The target is a bacterial acyl carrier protein: MGGRDTCPDLPSRAGGEGSHLTRRRNLLAQGNTYDRLKKIIVEQLGVDEVDVKPEASFVDDLNADSLDLVELIMSLEEEFGMEISDEEAEKIKTVGDAQEYIEEHVA

The starting binder is a nanobody (VHH) of 117 residues: EVQLVESGGGLVQPGRSLTLSCAASGFPFASYIMGWYRQAPGKQRELVAAIEDTRTNYADSVKGRFTISRDNAKNSIYLQMNSLRPEDTALYYCAAATPSTGAMSYWGQGTQVTVSS

Predicted complex (target, then binder):
Amino acid sequence: MGGRDTCPDLPSRAGGEGSHLTRRRNLLAQGNTYDRLKKIIVEQLGVDEVDVKPEASFVDDLNADSLDLVELIMSLEEEFGMEISDEEAEKIKTVGDAQEYIEEHVA
Amino acid sequence: EVQLVESGGGLVQPGRSLTLSCAASGFPFASYIMGWYRQAPGKQRELVAAIEDTRTNYADSVKGRFTISRDNAKNSIYLQMNSLRPEDTALYYCAAATPSTGAMSYWGQGTQVTVSS
């Protein structure tokens, strides 16, 4: 009369077994990073989400002034646990530039 | 040589006031954004207040209690801190940036503010 539990099914495999996985981790980090970055930009600059695009310039397209940039830099450093030097900040002109910088420096 | 020298920190009781000062030299003070930052043990550094000419920004946690001001004749900025709370305990830094980047190029050594009974 076998009163034993049924064996559980083996879980289905994630795609990790056959693929080279660094690309997939990078894609997920980019997506998660972008959403977090967009939230900060919307909150700090008071812009619509639809205007926050990778090619959008903080100054030219999103109308950030100098104090907005101070607050933006600080908010990015706090959210992502990093420091952004003035030399690196000179290279960050667009939303896409910020995303790339963050993804390169996320621990 | 650029120097930012903070002073005025100390031990104060909750609800009291304290004024921090920062004396600057070695750069064109009037054209820079000046700011106060703070860092509590085990926390990230955070912006407290920034000033460009007469325009000011404040962290939400200090609005209505802290006031940043500048005196270009003395190359100095000040932070008037009223209604101090234990959570304001931190090392407070003076910092300076050009308007074009928003990232601080120069930092002081910091002055300790401790709010405790």
């Amino acid at each position: 009369m076998g009163g034993r539990d049924t064996c559980p099914d083996l879980p289905s495999r994630a795609g990790g077994e056959g693929s080279h996985l660094t690309r997939r981790r990078n894609l997920l980090a980019q997506g998660n990073t972008y959403d977090r970055l967009k939230k900060i930009i919307v909150e700090q600059l008071g812009v619509d989400e639809v205007d926050v695009k990778p090619e959008a310039s903080f100054v030219d397209d999103l109308n950030a002034d100098s104090l907005d940039l101070v607050e933006l830099i600080m908010s990015l450093e706090e959210e992502f646990g990093m420091e952004i030097s003035d030399e690196e900040a000179e290279k960050i002109k667009t939303v896409g530039d910020a995303q790339e910088y963050i993804e390169e420096h996320v621990a | 040589e650029v120097q930012l020298v903070e002073s005025g920190g100390g031990l104060v009781q909750p609800g009291r006031s304290l004024t921090l000062s920062c004396a600057a030299s070695g750069f064109p003070f009037a054209s820079y954004i000046m700011g106060w930052y703070r860092q509590a043990p085990g926390k990230q550094r955070e912006l407290v207040a920034a000033i460009e000419d007469t325009r000011t920004n404040y962290a939400d946690s200090v609005k209505g209690r802290f006031t940043i001001s500048r005196d270009n004749a003395k190359n100095s900025i000040y932070l008037q801190m009223n209604s101090l709370r234990p959570e304001d305990t931190a090392l407070y830094y003076c910092a300076a940036a050009t308007p074009s980047t928003g990232a601080m190029s120069y930092w002081g050594q910091g002055t300790q503010v401790t709010v405790s009974s």

The site is mostly helical, with the target's hydrophobic L67, V70 and M74 set among its acidic D65, D68, E71, D86 and E90. The nanobody meets it with its binding loops (CDR1, CDR2 and CDR3) and part of its framework. Residues are numbered sequentially along each chain, not by an antibody scheme.

All structures and binding changes here are computed predictions, unconfirmed by measurement. Each mutant is compared with the parent sequence, meaning the best design up to that point.

## Mutant 1: I33R

Q: What happens when I33R replaces a CDR1 isoleucine with arginine?

A: The mutant is predicted to bind worse, so I33 stays. The isoleucine rests against the target's S66, L67 and V70. The arginine cannot be placed reliably, but a long, charged side chain probably suits this largely nonpolar patch poorly.

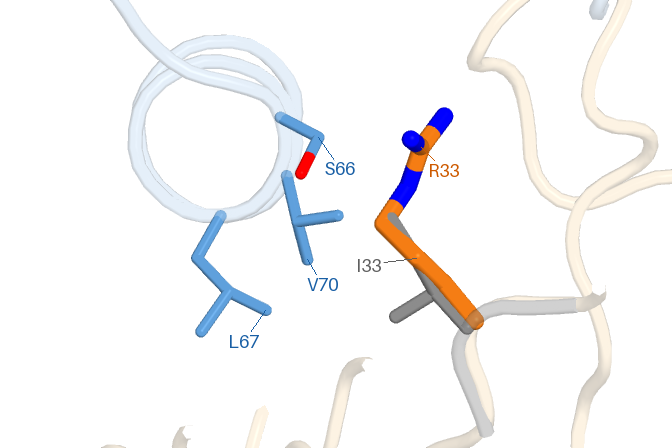
I33R is overlaid on the parent's pose, with the old side chain in gray, the new one in orange and target residues S66, L67 and V70 in blue. Here and below, any dashes link polar atoms that lie close in one sampled model; the text follows the consensus of the predictions, so the two can differ.

## Mutant 2: R55E

Q: How does reversing a charge in CDR2 with R55E affect the complex?

A: The swap is predicted to destabilize it and is dropped. The binder's R55 forms a salt bridge with the target's D65. Although the new contacts are uncertain, glutamate cannot make that pairing and may repel the aspartate.

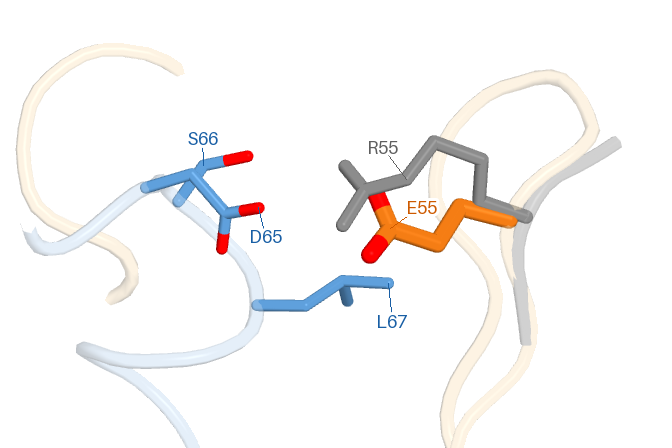
R55E is laid onto the parent's pose beside target residues D65, S66 and L67.

## Mutant 3: R55L

Q: What if the same position becomes neutral and hydrophobic, as in R55L?

A: This mutant is expected to be a weaker binder, and R55 remains. No dependable structure emerges, but leucine has no charge to offer the target's D65. Since a neutral residue also falls short, losing the salt bridge seems costly even without repulsion.

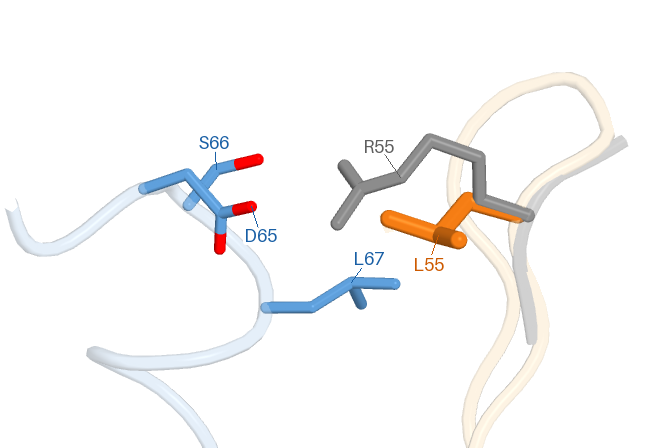
Target residues D65, S66 and L67 appear with R55L, superimposed on the parent's pose.

## Mutant 4: G102M

Q: G102M gives a CDR3 glycine a long, flexible side chain. What follows?

A: Binding is predicted to worsen, and the swap is set aside. The glycine only grazes the target's L69, V70 and I73. Methionine is chemically suited to such neighbors, but its placement is unresolved, and there may be too little room for it.

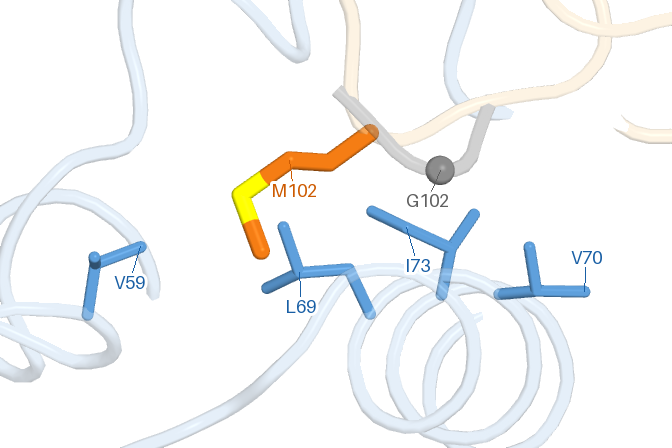
G102M is overlaid on the parent's pose near target residues V59, L69, V70 and I73.

## Mutant 5: G102W

Q: How does a large aromatic residue fare at that position, with G102W?

A: It is predicted to destabilize the complex, so G102 stays. Glycine's light contact with the target's L69, V70 and I73 gives way to an uncertain arrangement. The rigid indole could crowd the target or force the loop to change shape.

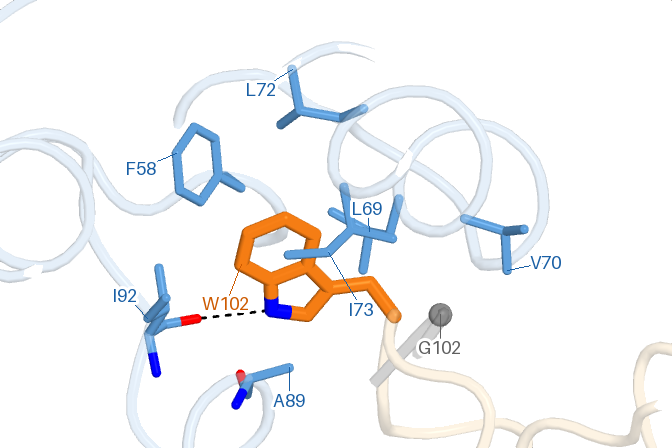
G102W is shown with target residues F58, L69, V70, L72, I73, A89 and I92.

## Mutant 6: G102F

Q: What does the smaller aromatic ring of G102F do in CDR3?

A: A weaker binder is expected, and the parent sequence stands. The ring has no trustworthy position near the target's L69, V70 and I73, which glycine brushes. Besides being small, glycine permits backbone angles that other residues disfavor, and the loop may depend on that.

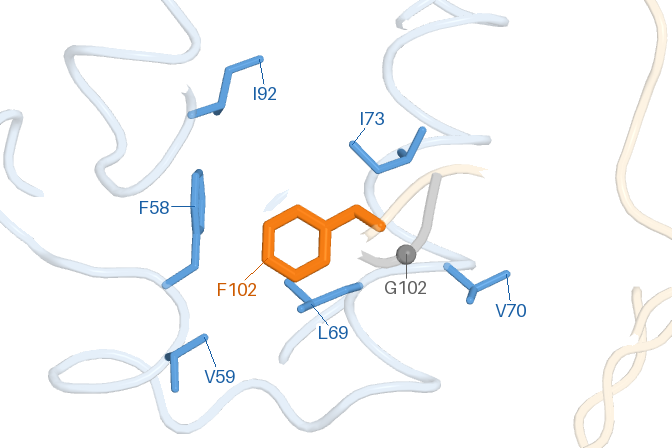
G102F is laid onto the parent's pose among target residues F58, V59, L69, V70, I73 and I92.

## Mutant 7: R55F

Q: Back in CDR2, what is the effect of R55F?

A: The mutant is predicted to bind worse and is not kept. Phenylalanine, whose contacts are undetermined, retains bulk and a flat group but cannot form arginine's salt bridge to the target's D65. With acidic, aliphatic and aromatic replacements all behind, positive charge is the likely requirement.

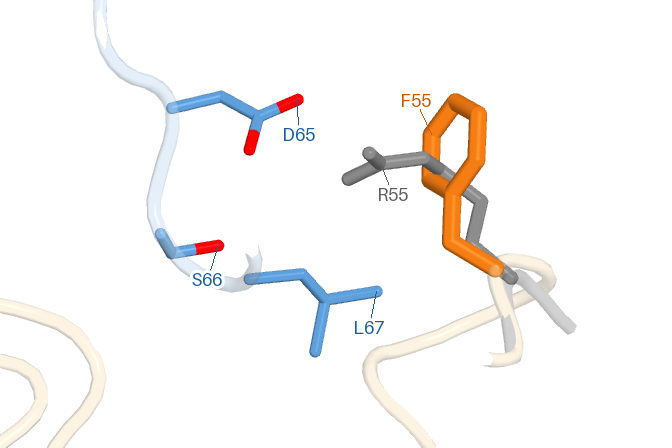
R55F is superimposed on the parent's pose next to target residues D65, S66 and L67.

## Mutant 8: G102L

Q: G102L puts a branched aliphatic side chain into CDR3. How does it compare?

A: This swap is predicted to destabilize the complex, and glycine is retained. Whether leucine keeps the faint contact with the target's L69, V70 and I73 is unclear. Hydrophobic side chains of varied shape share this outcome, suggesting a constraint on space or backbone geometry.

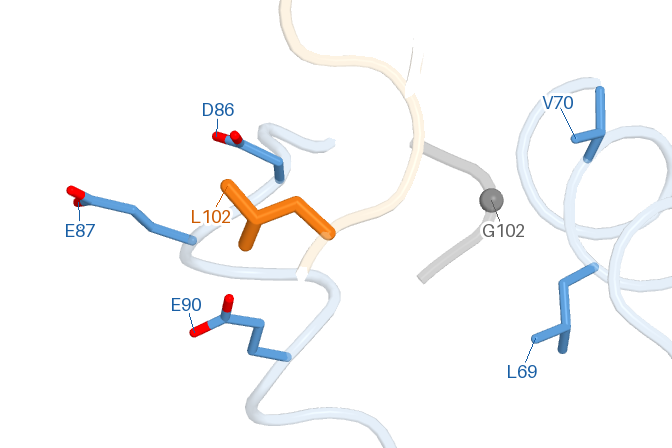
G102L is overlaid on the parent's pose with target residues L69, V70, D86, E87 and E90.

## Mutant 9: T56D

Q: What comes of adding a negative charge to CDR2 through T56D?

A: Predicted binding is about the same, and the parent sequence keeps T56. The threonine makes only glancing contact with the target's L67, and the aspartate's position is uncertain. Tolerance of an acid near this acidic site suggests that the side chain is peripheral.

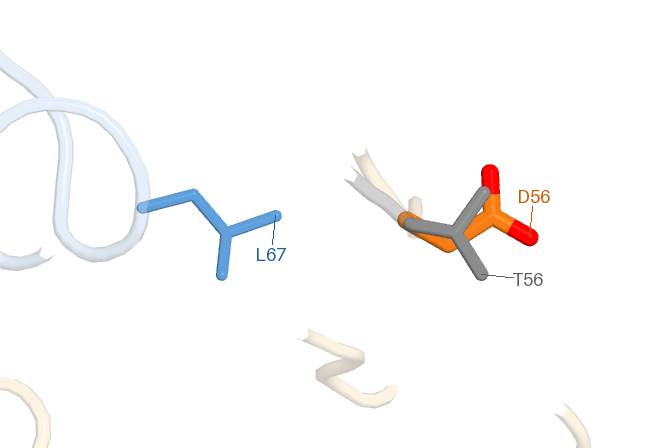
T56D is shown beside target residue L67.

## Mutant 10: N57R

Q: What comes of adding a positive charge to CDR2 through N57R?

A: The mutant is predicted to bind better and becomes the parent sequence. Asparagine lies against the target's L67. Arginine keeps that contact, forms salt bridges with the target's D65, D68 and E71, and also rests along E71. Its hydrocarbon stem seems to suit the leucine while its charged tip reaches the surrounding acids.

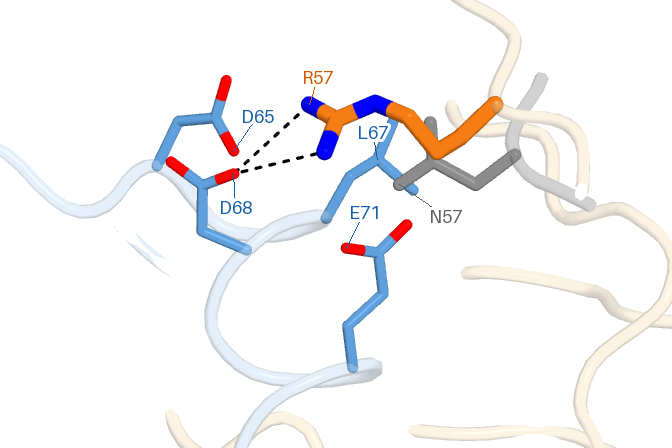
N57R is shown with target residues D65, L67, D68 and E71.

## Mutant 11: G102F

Q: With R57 now in the binder, how does G102F fare?

A: It is expected to be a far weaker binder and is discarded. Glycine still skims the target's L69, V70 and I73, and phenylalanine again has no reliable placement. The new CDR2 salt bridges apparently do not relieve the constraint in CDR3.

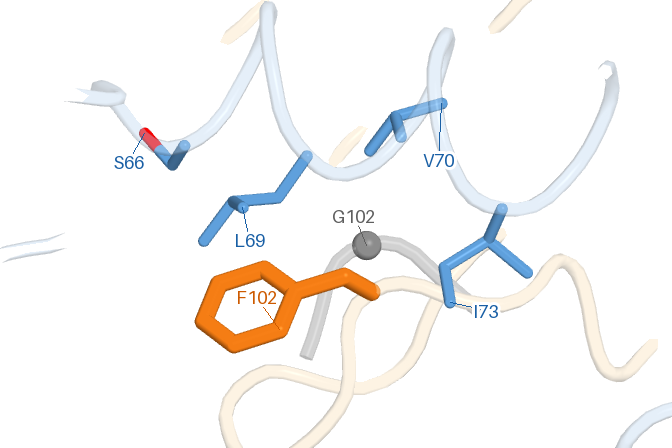
G102F appears with target residues S66, L69, V70 and I73.

## Mutant 12: G102W

Q: And what does G102W do in this parent sequence?

A: Much worse binding is predicted, so G102 stays. The model offers no firm contacts to replace glycine's slight ones with the target's L69, V70 and I73. Taken together, the swaps here suggest that sparse contact need not mean a cavity waiting to be filled.

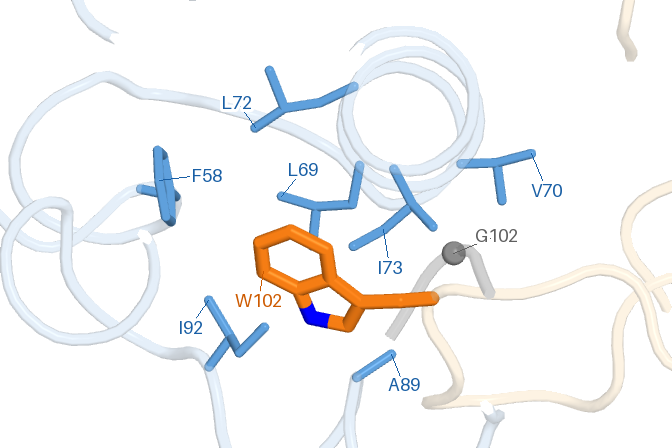
G102W is drawn among target residues F58, L69, V70, L72, I73, A89 and I92.

## Mutant 13: T101N

Q: T101N exchanges one small polar CDR3 residue for another. What is the result?

A: The mutant is expected to bind about as well, and T101 is kept. Threonine sits against the target's A89 and E90. Asparagine holds on to A89 and hydrogen-bonds to the backbone of the target's D86, but gives up the E90 contact, while the binder's I33 loses its packing against the target's L67. The gain and losses plausibly cancel.

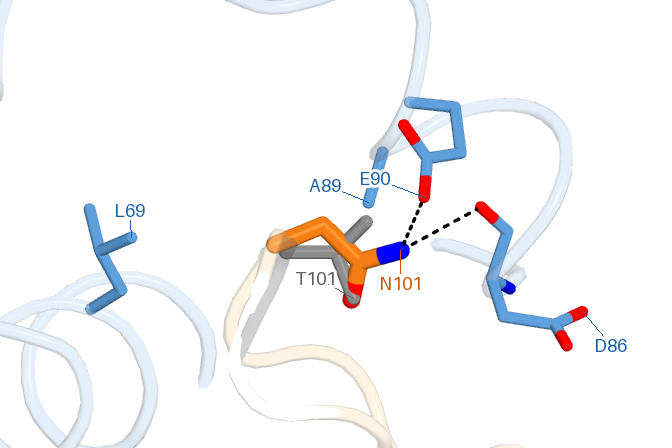
T101N is shown with target residues L69, D86, A89 and E90.

## Mutant 14: M104A

Q: What happens when M104A shortens a CDR3 methionine to alanine?

A: The swap is predicted to stabilize the complex greatly, and the parent sequence now carries N57R/M104A. Methionine presses against the target's V70, whereas alanine merely brushes the target's D86, which alone does not explain the gain. However, the binder's T98 acquires a hydrogen bond to that same aspartate. Removing bulk may let CDR3 settle into a better fit.

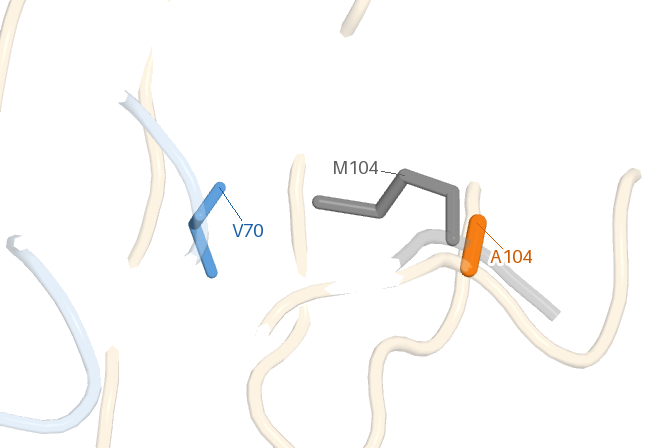
M104A is shown next to target residue V70.

## Mutant 15: S100R

Q: How does an arginine in CDR3, introduced by S100R, affect binding?

A: The mutant is predicted to bind far worse, so S100 remains. Serine's hydrogen bond to the target's E90 becomes a salt bridge, and the backbone of the binder's P99 gains a hydrogen bond to the target's S66. Yet the binder's T98 and T101 lose their hydrogen bonds to the target's D86, and its I33 no longer rests on the target's L67. Accommodating arginine appears to rearrange the loop at a cost the new contacts cannot repay.

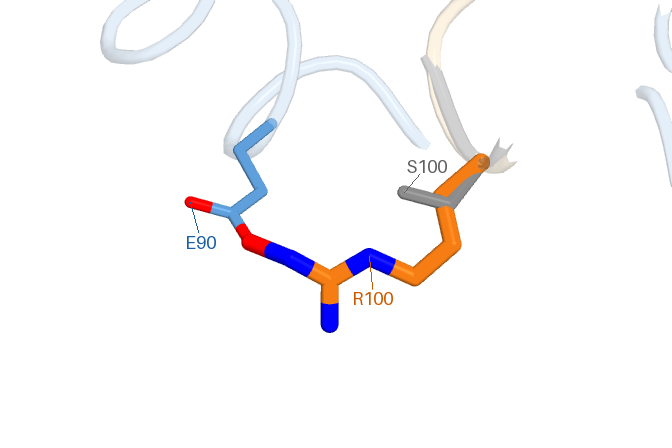
S100R is drawn with target residue E90.

## Mutant 16: A97I

Q: A97I enlarges a nonpolar residue at the base of CDR3. What follows?

A: A stronger binder is expected, and the swap joins the parent sequence. Alanine scarcely reaches the target's V70, while isoleucine packs against it. In the binder's framework, Q44 gains a hydrogen bond to the backbone of the target's E77, and Y37 loses contact with the target's M74. Better burial of the valine probably helps, though the framework changes may also contribute.

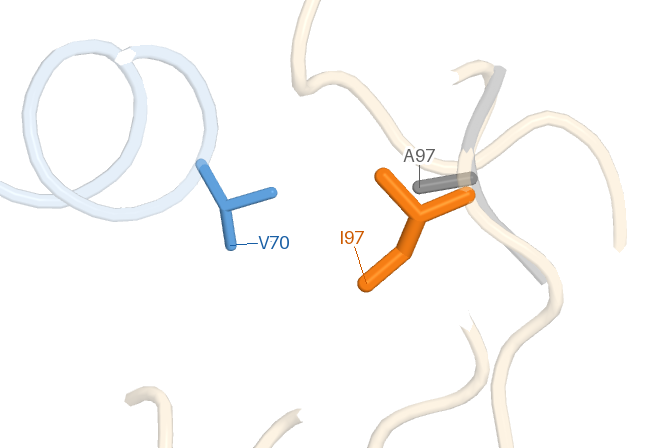
A97I is shown beside target residue V70, with the previous binder laid onto the new pose.

## Mutant 17: I33P

Q: What does placing a proline in CDR1 with I33P do?

A: It is predicted to destabilize the complex severely, and I33 is retained. Isoleucine covers the target's S66, L67 and V70, whereas proline only grazes S66. The binder's S105 also loses its hydrogen bond to the target's D86. In exchange, the binder's Y37 regains the target's M74, and its Q44 hydrogen-bonds to the backbone of the target's M82. As with arginine here, lost hydrophobic packing is a likely cause, and proline may also distort the backbone.

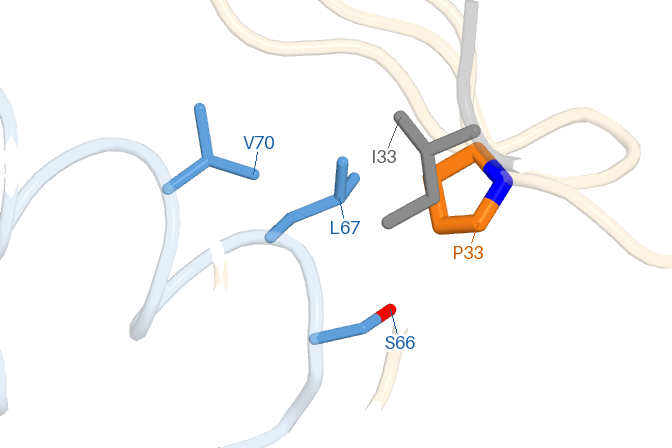
I33P appears with target residues S66, L67 and V70.

## The final design and what the target wants

The best design overall carries N57R/M104A/A97I. It is predicted to bind far better than the start, and its interface is modelled with confidence.

Its sequence is: EVQLVESGGGLVQPGRSLTLSCAASGFPFASYIMGWYRQAPGKQRELVAAIEDTRTRYADSVKGRFTISRDNAKNSIYLQMNSLRPEDTALYYCAAITPSTGAASYWGQGTQVTVSS

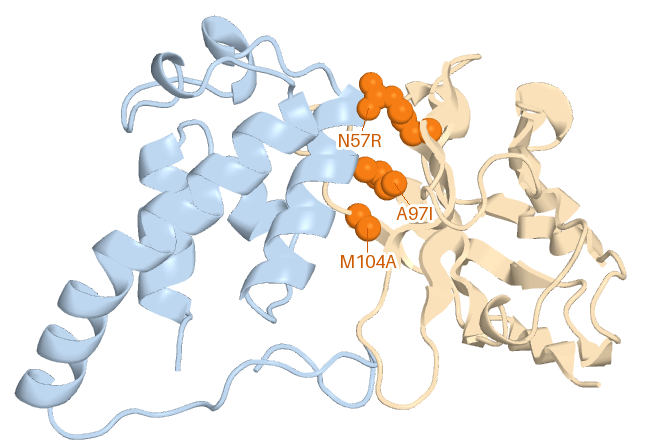
The whole final complex shows the target in pale blue and the binder in pale orange, with side chains that differ from the start as orange spheres.

The predictions favor arginines at binder positions 55 and 57, the first pairing with the target's D65 and the second with its D65, D68 and E71. They also favor branched hydrophobic side chains around the target's V70, supplied by the binder's I33 and I97, with its L47 alongside.

In CDR3, they favor small residues: glycine at 102, alanine at 104, and hydroxyl-bearing T98, T101 and S105, which hydrogen-bond to the target's D86. The binder's E52, Q44 and R45 add polar contacts with the target's S66, E77 backbone and E83, respectively, though no swap tests them.

The predictions argue against removing the charge at binder position 55, putting arginine or proline at 33, and placing bulky residues at 102 or methionine at 104. Arginine at 100 is also disfavored: even on this acidic surface, a new salt bridge seems to help only when the surrounding contacts survive.